# Mutating a helical minibinder against an anti-sigma factor antagonist

The starting design is a 94-residue minibinder that rests its first and third helices against an anti-sigma factor antagonist from Streptomycetaceae.

Target sequence: MAVNGNDFRTAVSRWDGQVTVAITGEIDLATAAELESRVKECLAHRPRRIDLDFAQVRFCDCSGAHTLERLHHQAQEEGVVLKVTDVRAPIVARLFDLSGLADLVDG

Starting binder: SEEKVLKLLKEINKSNKKFAKKYEKVKTPEGKIKLLKGKIKKLDKFIKEFKKELKKVPESEKKKELKQLYKFIKKYRDALKELLEDAEEELAAQ

Co-folded model of the target and the binder:
């Protein structure tokens, strides 16, 4: 894990129809595409719920927000509950609120 | 052209990352206000240039995606403005 670089990674855990995707690092133009691919793989199994755990996310920009909007629409169409949990960065929390992504965020 | 818009997007992403790292470390409302004002001013210039170059891109599915990114860039700027208001209120309460 690089100390001063983008150390983006994901860890998927599955339990009883629920999927948790723990995300570490920075979500930018390049890593947002990787996140989208990983979440789409999870969606293909049609779980009841996917939690995107943001506890270790230090940065999420406009590309990340756009990607989450797309994933949210896809999950709704497929009947999967998609939530973002444990958002700690104030800029990210405010961006999501203003972007109409409040329904994604779980307190 | 599309190439110019993508170059601007990379510059915006880099600028946003640098700002977020600095903002995370600042603890005082005075420091937050200074950083936010500078970033909002810089982002306004990026938004203006992005809009100008985006208009030159021919209609396509790619342009539709870039228009959505433009919308989120503006929302990011608005989020910074709200954080600025919060920091100004915090300072006034001291």
């Amino acid at each position: 894990m690089a100390v001063n670089g983008n150390d983006f990674r994901t860890a998927v855990s599955r339990w009883d129809g629920q999927v948790t995707v723990a995300i570490t690092g920075e979500i930018d133009l390049a890593t947002a595409a990787e996140l989208e691919s990983r979440v789409k793989e999870c969606l293909a199994h049609r779980p009841r719920r996917i939690d995107l755990d943001f506890a270790q996310v230090r940065f999420c920009d406009c590309s990340g927000a756009h990607t989450l909007e797309r994933l949210h629409h896809q999950a709704q169409e497929e009947g999967v509950v998609l939530k973002v949990t444990d958002v700690r960065a104030p800029i990210v929390a405010r961006l999501f609120d203003l972007s109409g992504l409040a329904d994604l965020v779980d307190g | 052209s599309e190439e110019k818009v993508l170059k601007l997007l990379k510059e915006i992403n880099k600028s946003n990352k640098k700002f977020a790292k600095k903002y995370e470390k600042v603890k005082t409302p005075e420091g937050k206000i200074k950083l936010l004002k500078g970033k909002i001013k810089k982002l306004d210039k990026f938004i203006k240039e992005f809009k100008k170059e985006l208009k030159k891109v021919p209609e396509s599915e790619k342009k539709k995606e870039l228009k959505q990114l433009y919308k989120f860039i503006k929302k990011y700027r608005d989020a910074l403005k709200e954080l600025l208001e919060d920091a100004e209120e915090e300072l006034a309460a001291q």

Binder helix 1 lies across target loops bearing Glu26, Asp28, Leu29 and Phe59, and reaches target Ile91. Helix 3 runs along the target's helical surface, from Cys62 and His66 to Arg94 and Leu98.

All structures and outcomes here are computed rather than measured. Each mutant alters the template, the best binder so far, and is compared with it.

## Phenylalanine 72 to asparagine, glutamate 82 to glutamine, aspartate 86 to tyrosine

Phe72 packs against target Cys62, Ala65, His66, Glu69 and Ser99. Glu82 touches target Leu98 and, like Asp86, forms a salt bridge with target Arg94. With these mutations, the binder is predicted to bind far less readily. No reliable pose emerges; losing both a broad nonpolar contact and the salt bridges may be responsible.

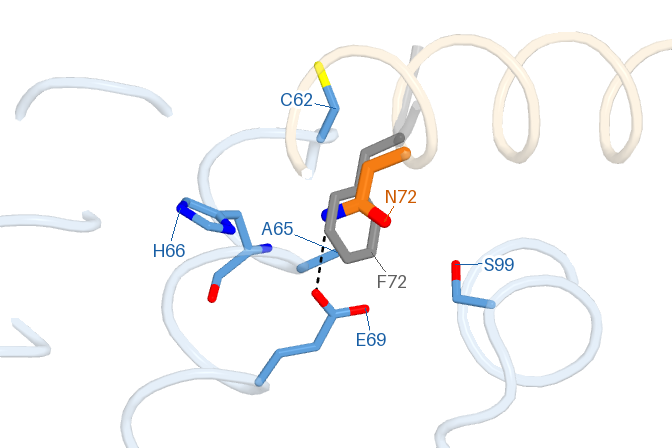
Phenylalanine 72 to asparagine near target Cys62, His66 and Ser99, with the old side chain gray, the new one orange and target residues blue. The close-ups each come from a single predicted structure, whose polar contacts are dashed; the text goes by what most predictions agree on, which may be fewer bonds.

## Asparagine 16 to serine, glutamate 65 to glutamine, aspartate 86 to glutamate

Asn16 rests on target Phe59, Glu65 grazes target His66 and Arg70, and Asp86 pairs with target Arg94. Relative to the template, the predicted interaction is about as strong. Ser16 and Glu86 preserve their predecessors' contacts, while Gln65 makes no lasting one. Gains and losses elsewhere may cancel, and the template stays.

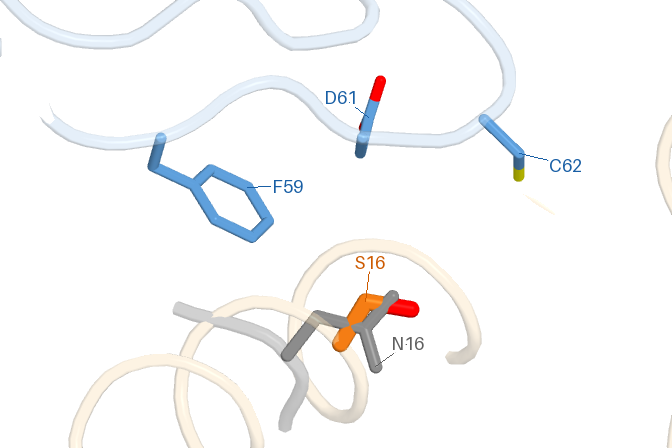
Asparagine 16 to serine beside target Phe59, Asp61 and Cys62.

## Phenylalanine 72 to leucine, alanine 79 to arginine, glutamate 82 to aspartate

Phe72 covers the patch around target Cys62, while Ala79 and Glu82 meet target Arg94. These mutations are predicted to weaken binding greatly, and the placement becomes uncertain. Leucine offers less surface than phenylalanine, and Arg79 could repel the target's arginine.

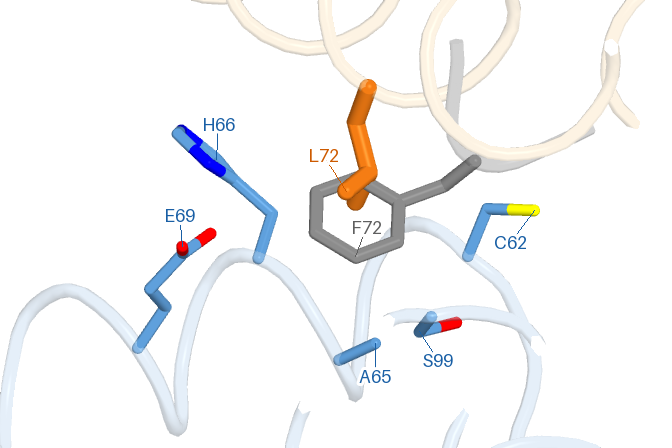
Phenylalanine 72 to leucine near target Cys62, Ala65 and His66.

## Lysine 75 to arginine, glutamate 82 to threonine, aspartate 86 to serine

Lys75 touches target Ser99, and both acids pair with target Arg94. In this mutant, predicted recognition of the target is poorer. The model settles on no clear arrangement, perhaps because neither threonine nor serine can balance Arg94's charge.

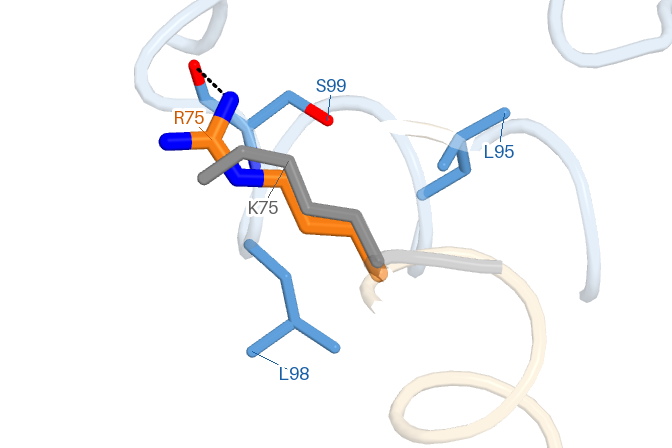
Lysine 75 to arginine beside target Leu95, Leu98 and Ser99.

## Alanine 79 to methionine, glutamate 82 to leucine

Both original residues contact target Arg94, and Glu82 also reaches target Leu98. In a word, the prediction is worse. Without a dependable pose the cause is unclear, although methionine may crowd a space suited to alanine.

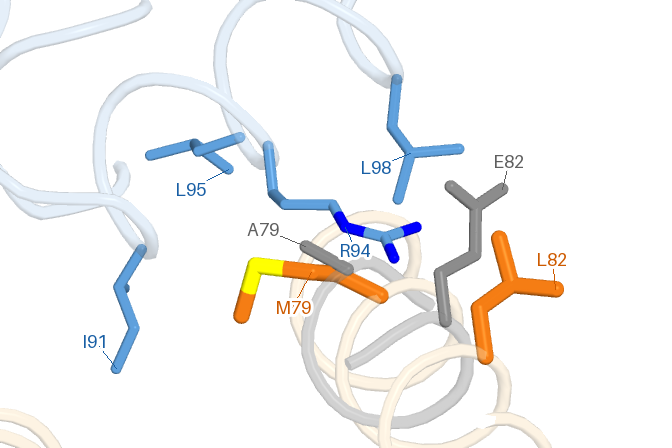
Alanine 79 to methionine and glutamate 82 to leucine near target Arg94 and Leu98.

## Lysine 75 to tryptophan, alanine 79 to methionine

Lys75 lies against target Ser99 and Ala79, a helical turn away, against target Arg94. The predicted verdict on binding is strongly unfavorable. The complex is poorly defined, and the two enlarged side chains could be holding helix 3 off the surface.

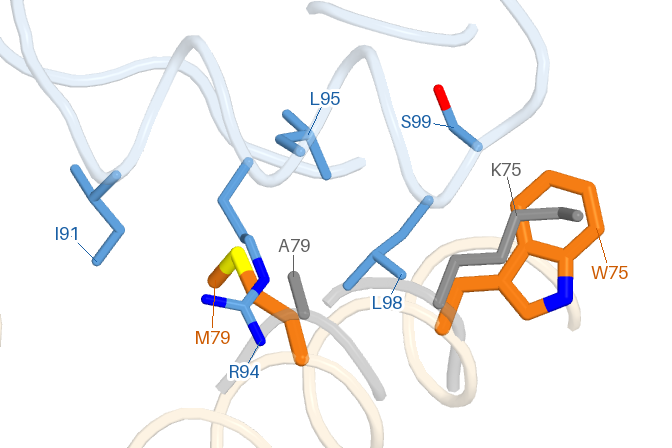
Lysine 75 to tryptophan and alanine 79 to methionine near target Arg94, Leu98 and Ser99.

## Lysine 10 to arginine, aspartate 86 to glutamate

Lys10 has no persistent target contact, whereas Asp86 pairs with target Arg94. The binder is now predicted to bind more readily, and this mutant becomes the template.

Arg10 packs on target Leu29, and Glu86 keeps the salt bridge. Target Asp61 also gains a hydrogen bond from binder Asn16 and packing from binder Tyr76. Arginine's reach and flat guanidinium group may help it cover the leucine, but neither mutation is tested alone.

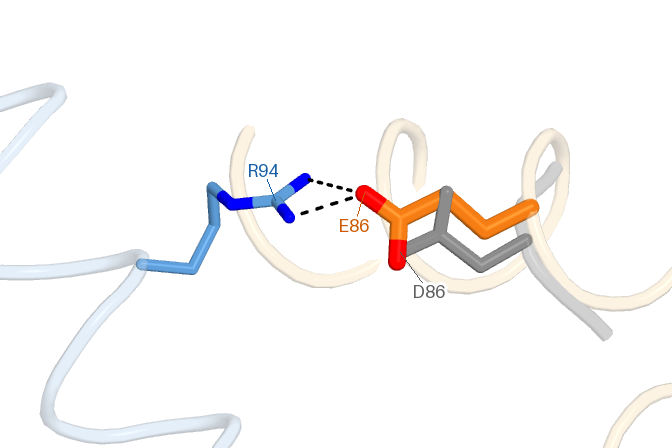
Aspartate 86 to glutamate beside target Arg94.

## Leucine 9 to aspartate, glutamate 82 to tyrosine, leucine 83 to phenylalanine

Leu9 packs on target Leu29, Leu83 on target Ile91, and Glu82 on target Arg94 and Leu98. Compared with the template, the modelled interaction is far weaker, with no trustworthy pose. Aspartate is a poor partner for leucine, and the new rings may fit badly.

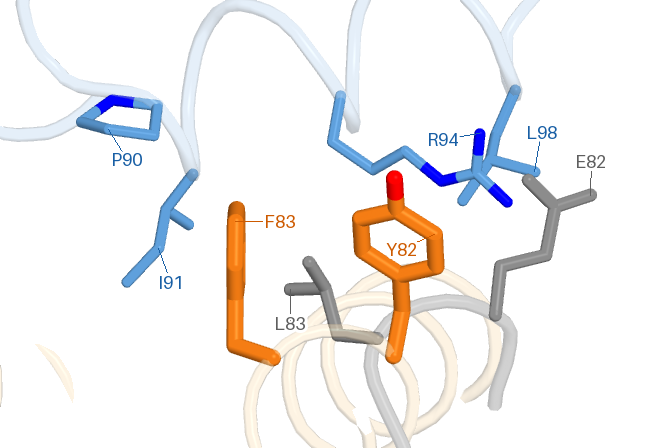
Glutamate 82 to tyrosine and leucine 83 to phenylalanine near target Ile91, Arg94 and Leu98.

## Phenylalanine 72 to tryptophan, alanine 79 to aspartate

Phe72 sits among target Cys62, Ala65 and His66, and Ala79 touches target Arg94. The pair of mutations is predicted to weaken binding sharply. The docking is too uncertain to show whether Asp79 pairs with Arg94. Tryptophan may be too large, or aspartate costly to bury.

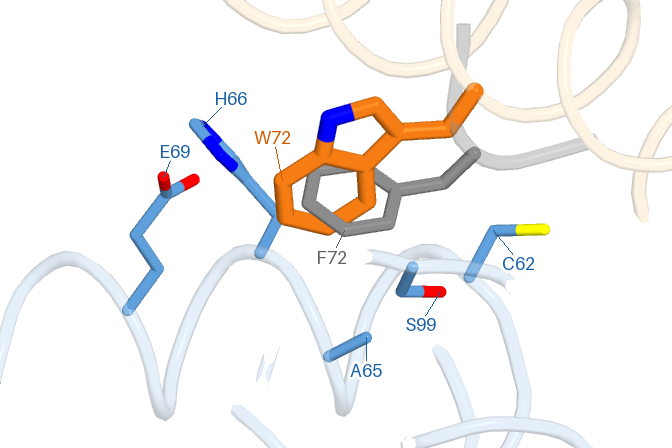
Phenylalanine 72 to tryptophan near target Cys62, His66 and Glu69.

## Arginine 10 to lysine, phenylalanine 72 to leucine, lysine 75 to tryptophan

Arg10 touches target Leu29, and Phe72 the patch around target Cys62. In this template, Lys75 packs on target Ser99 and hydrogen-bonds to the backbone of target Leu98. Predicted recognition is much poorer, and no convincing complex forms. Each mutation disturbs an existing contact, so their effects cannot be separated.

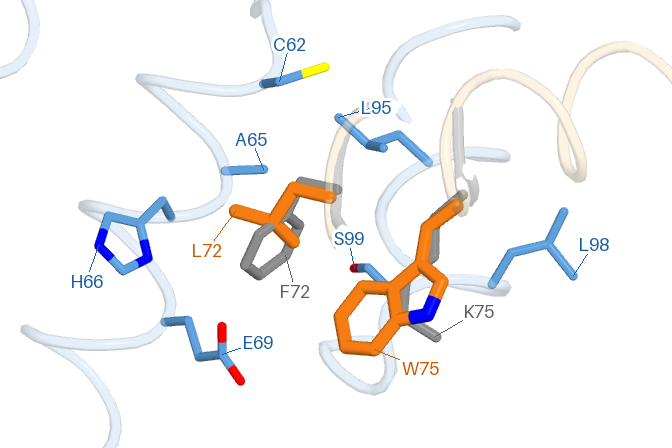
Phenylalanine 72 to leucine and lysine 75 to tryptophan near target Cys62, Leu98 and Ser99.

## Alanine 20 to valine, leucine 83 to alanine

Ala20 meets target Phe59, and Leu83 meets target Ile91. Put briefly, the prediction is much worse. The binder's position is unresolved, but branched valine suits helices poorly and could crowd Phe59, while alanine may leave a gap over Ile91.

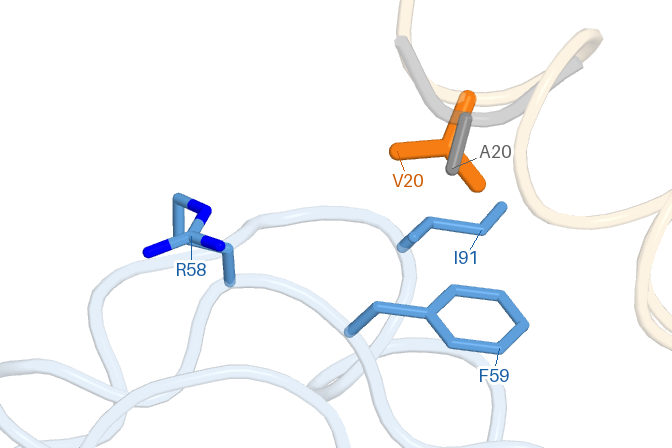
Alanine 20 to valine near target Arg58, Phe59 and Ile91.

## Lysine 17 to asparagine, alanine 20 to tyrosine

Lys17 forms salt bridges with target Glu26 and Asp28 and, with Ala20, packs on target Phe59. The computed verdict is very unfavorable, with no secure placement. Asparagine lacks lysine's charge and reach, and tyrosine probably needs more room than this site offers.

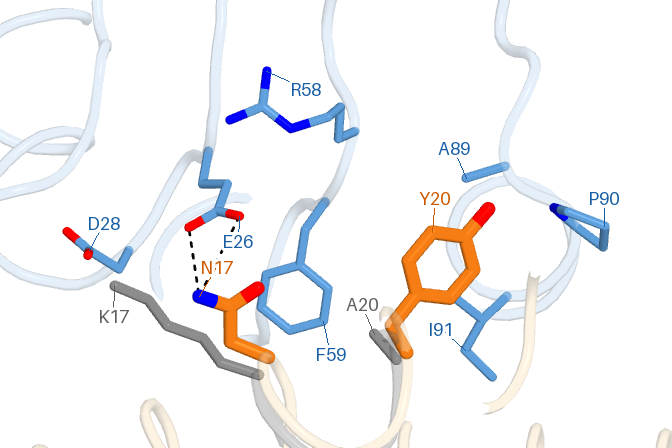
Lysine 17 to asparagine and alanine 20 to tyrosine near target Glu26, Asp28 and Phe59.

## Lysine 75 to tyrosine

Lys75 touches target Ser99 and hydrogen-bonds to the backbone of target Leu98. With this mutation, the binder is predicted to bind far more readily, giving a new template.

Tyr75 packs on both Leu98 and Ser99. The gain belongs to this mutation alone, and comes despite losing the hydrogen bond and the packing of binder Lys17 on target Asp28. A flat ring probably covers the leucine better than a flexible, charged chain. The earlier tryptophan mutants carried other changes, so they cannot show whether a larger ring would also serve.

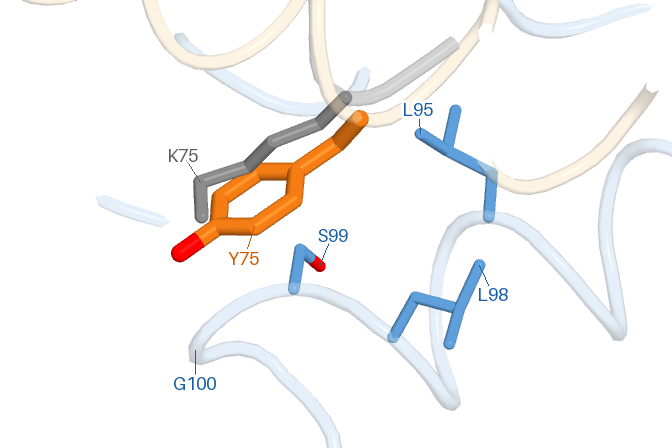
Lysine 75 to tyrosine beside target Leu95, Leu98 and Ser99.

## Phenylalanine 72 to methionine, glutamate 86 to aspartate

Phe72 spans target Cys62, Ala65, His66, Glu69 and Ser99, while Glu86 pairs with target Arg94. Relative to the template, the predicted interaction is weaker.

Asp86 keeps the salt bridge. Met72 reaches target Leu95 but gives up His66 and Glu69, and binder Asn16 and Tyr76 lose target Asp61. A slender chain may not replace the ring's breadth, though the shorter acid could also contribute.

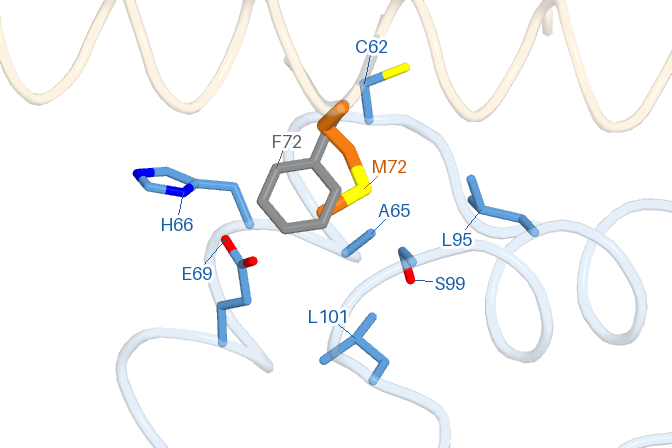
Phenylalanine 72 to methionine near target Cys62, His66 and Leu95.

## Lysine 21 to arginine, glutamine 68 to arginine, glutamate 82 to lysine

Lys21 only brushes target Glu26. Gln68 packs on target His66 and hydrogen-bonds to target Glu69. Glu82 touches target Leu98 and pairs with target Arg94, but lies near the like charge of target Asp97. Together the mutations are predicted to strengthen binding, and all three enter the template.

Arg21 forms a salt bridge with Glu26, and Arg68 forms one with Glu69 while still touching His66. Lys82 keeps only packing on Arg94, but removes the repulsion with Asp97. Better charge matching plausibly explains the gain, and the salt bridge at position 82 appears dispensable here.

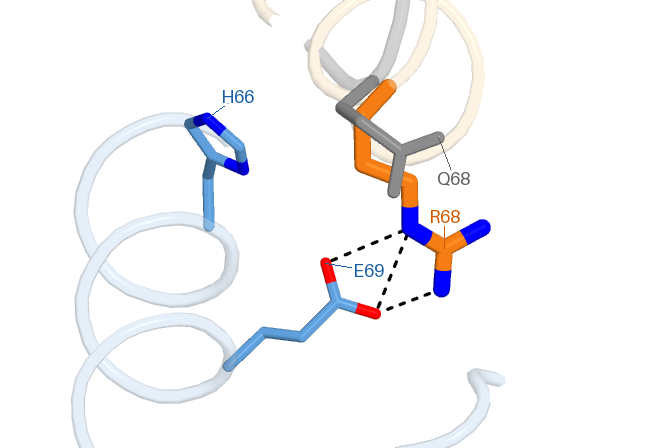
Glutamine 68 to arginine beside target His66 and Glu69.

## Arginine 68 to lysine, phenylalanine 72 to lysine, aspartate 78 to arginine

Arg68 pairs with target Glu69, Phe72 extends from target Cys62 to Leu101, and Asp78 skims target Leu98. In this mutant, predicted recognition is far poorer.

Lys68 retains only target His66. Lys72 takes over the Glu69 salt bridge but loses target Ser99 and Leu101, while Arg78 packs on Leu98. Binder Asn16 also releases target Asp61. The new contacts apparently cannot repay these losses.

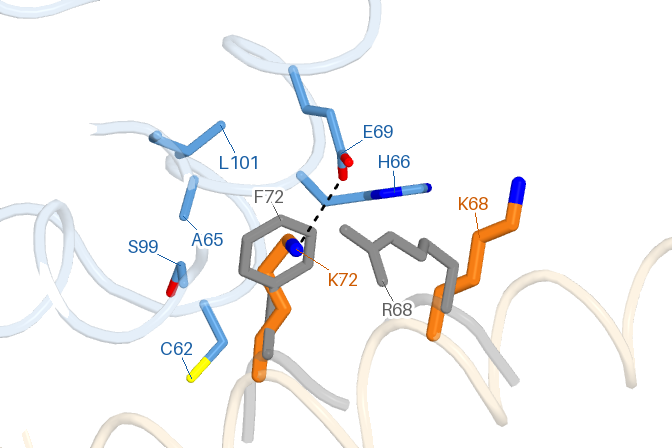
Arginine 68 to lysine and phenylalanine 72 to lysine near target His66, Glu69 and Leu101.

## Leucine 80 to methionine, leucine 83 to tyrosine

Both leucines pack on target Ile91, and Leu83 also touches target Pro90 and Arg94. The prediction, in short, is much worse. No well-defined pose remains, suggesting that this nonpolar patch depends on shape and may not accommodate tyrosine's bulk.

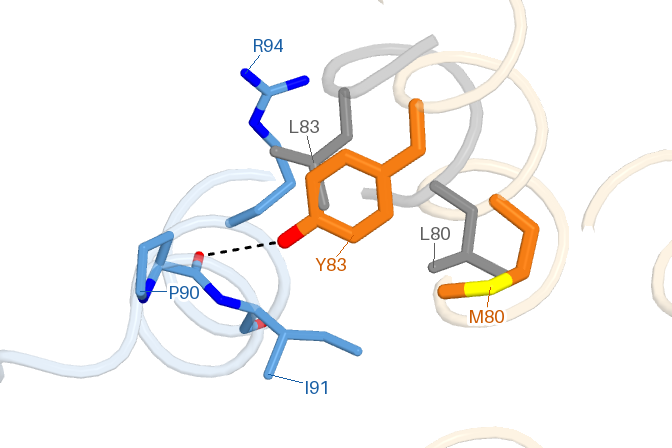
Leucine 80 to methionine and leucine 83 to tyrosine near target Pro90, Ile91 and Arg94.

## Arginine 21 to tyrosine

Arg21 forms a salt bridge with target Glu26. The predicted verdict is unfavorable. Tyr21 finds no steady partner, and binder Asn16 loses its packing on target Asp61. This lone mutation supports the value of a positive charge facing Glu26.

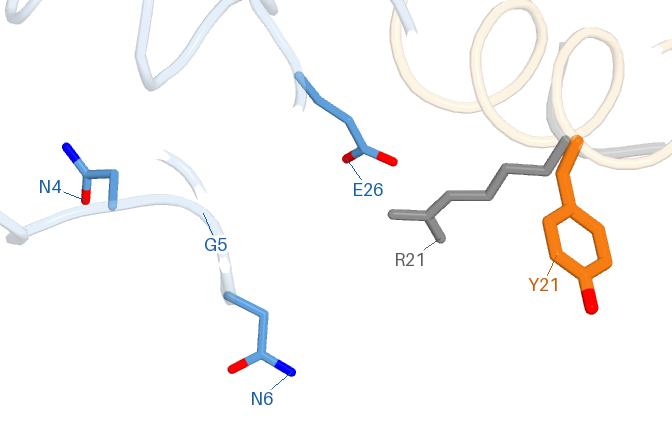
Arginine 21 to tyrosine near target Asn6 and Glu26.

## What the target wants from a binder

The best design carries Arg10, Arg21, Arg68, Tyr75, Lys82 and Glu86. It has a confidently modelled interface and is predicted to bind far better than the start.

Final binder: SEEKVLKLLREINKSNKKFARKYEKVKTPEGKIKLLKGKIKKLDKFIKEFKKELKKVPESEKKKELKRLYKFIKYYRDALKKLLEEAEEELAAQ

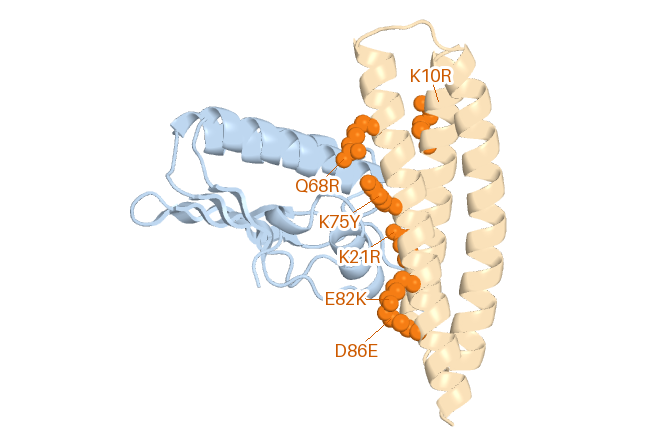
The final complex, with the target pale blue, the binder pale orange and side chains that differ from the start as orange spheres.

The predictions favor an aromatic center on binder helix 3: Phe72 across target Cys62, Ala65 and His66, Tyr75 on target Leu98 and Ser99, and Tyr76 between target Cys62 and Leu95. Around it they favor leucines at binder positions 80 and 83 against target Ile91, and small alanines at 20 and 79 against target Phe59 and Arg94. Binder Leu9 and Arg10 cover target Leu29.

At the edges, they favor complementary charges: binder Lys17, Arg21 and Arg68 facing target Asp28, Glu26 and Glu69, respectively, and an acid at binder position 86 facing target Arg94.

They disfavor replacing Phe72, enlarging either alanine, reshaping Leu83 or removing the charge at position 21. Only the tyrosine mutations at 75 and 21 are tested singly, so the other preferences are inferred from contacts and combined mutations.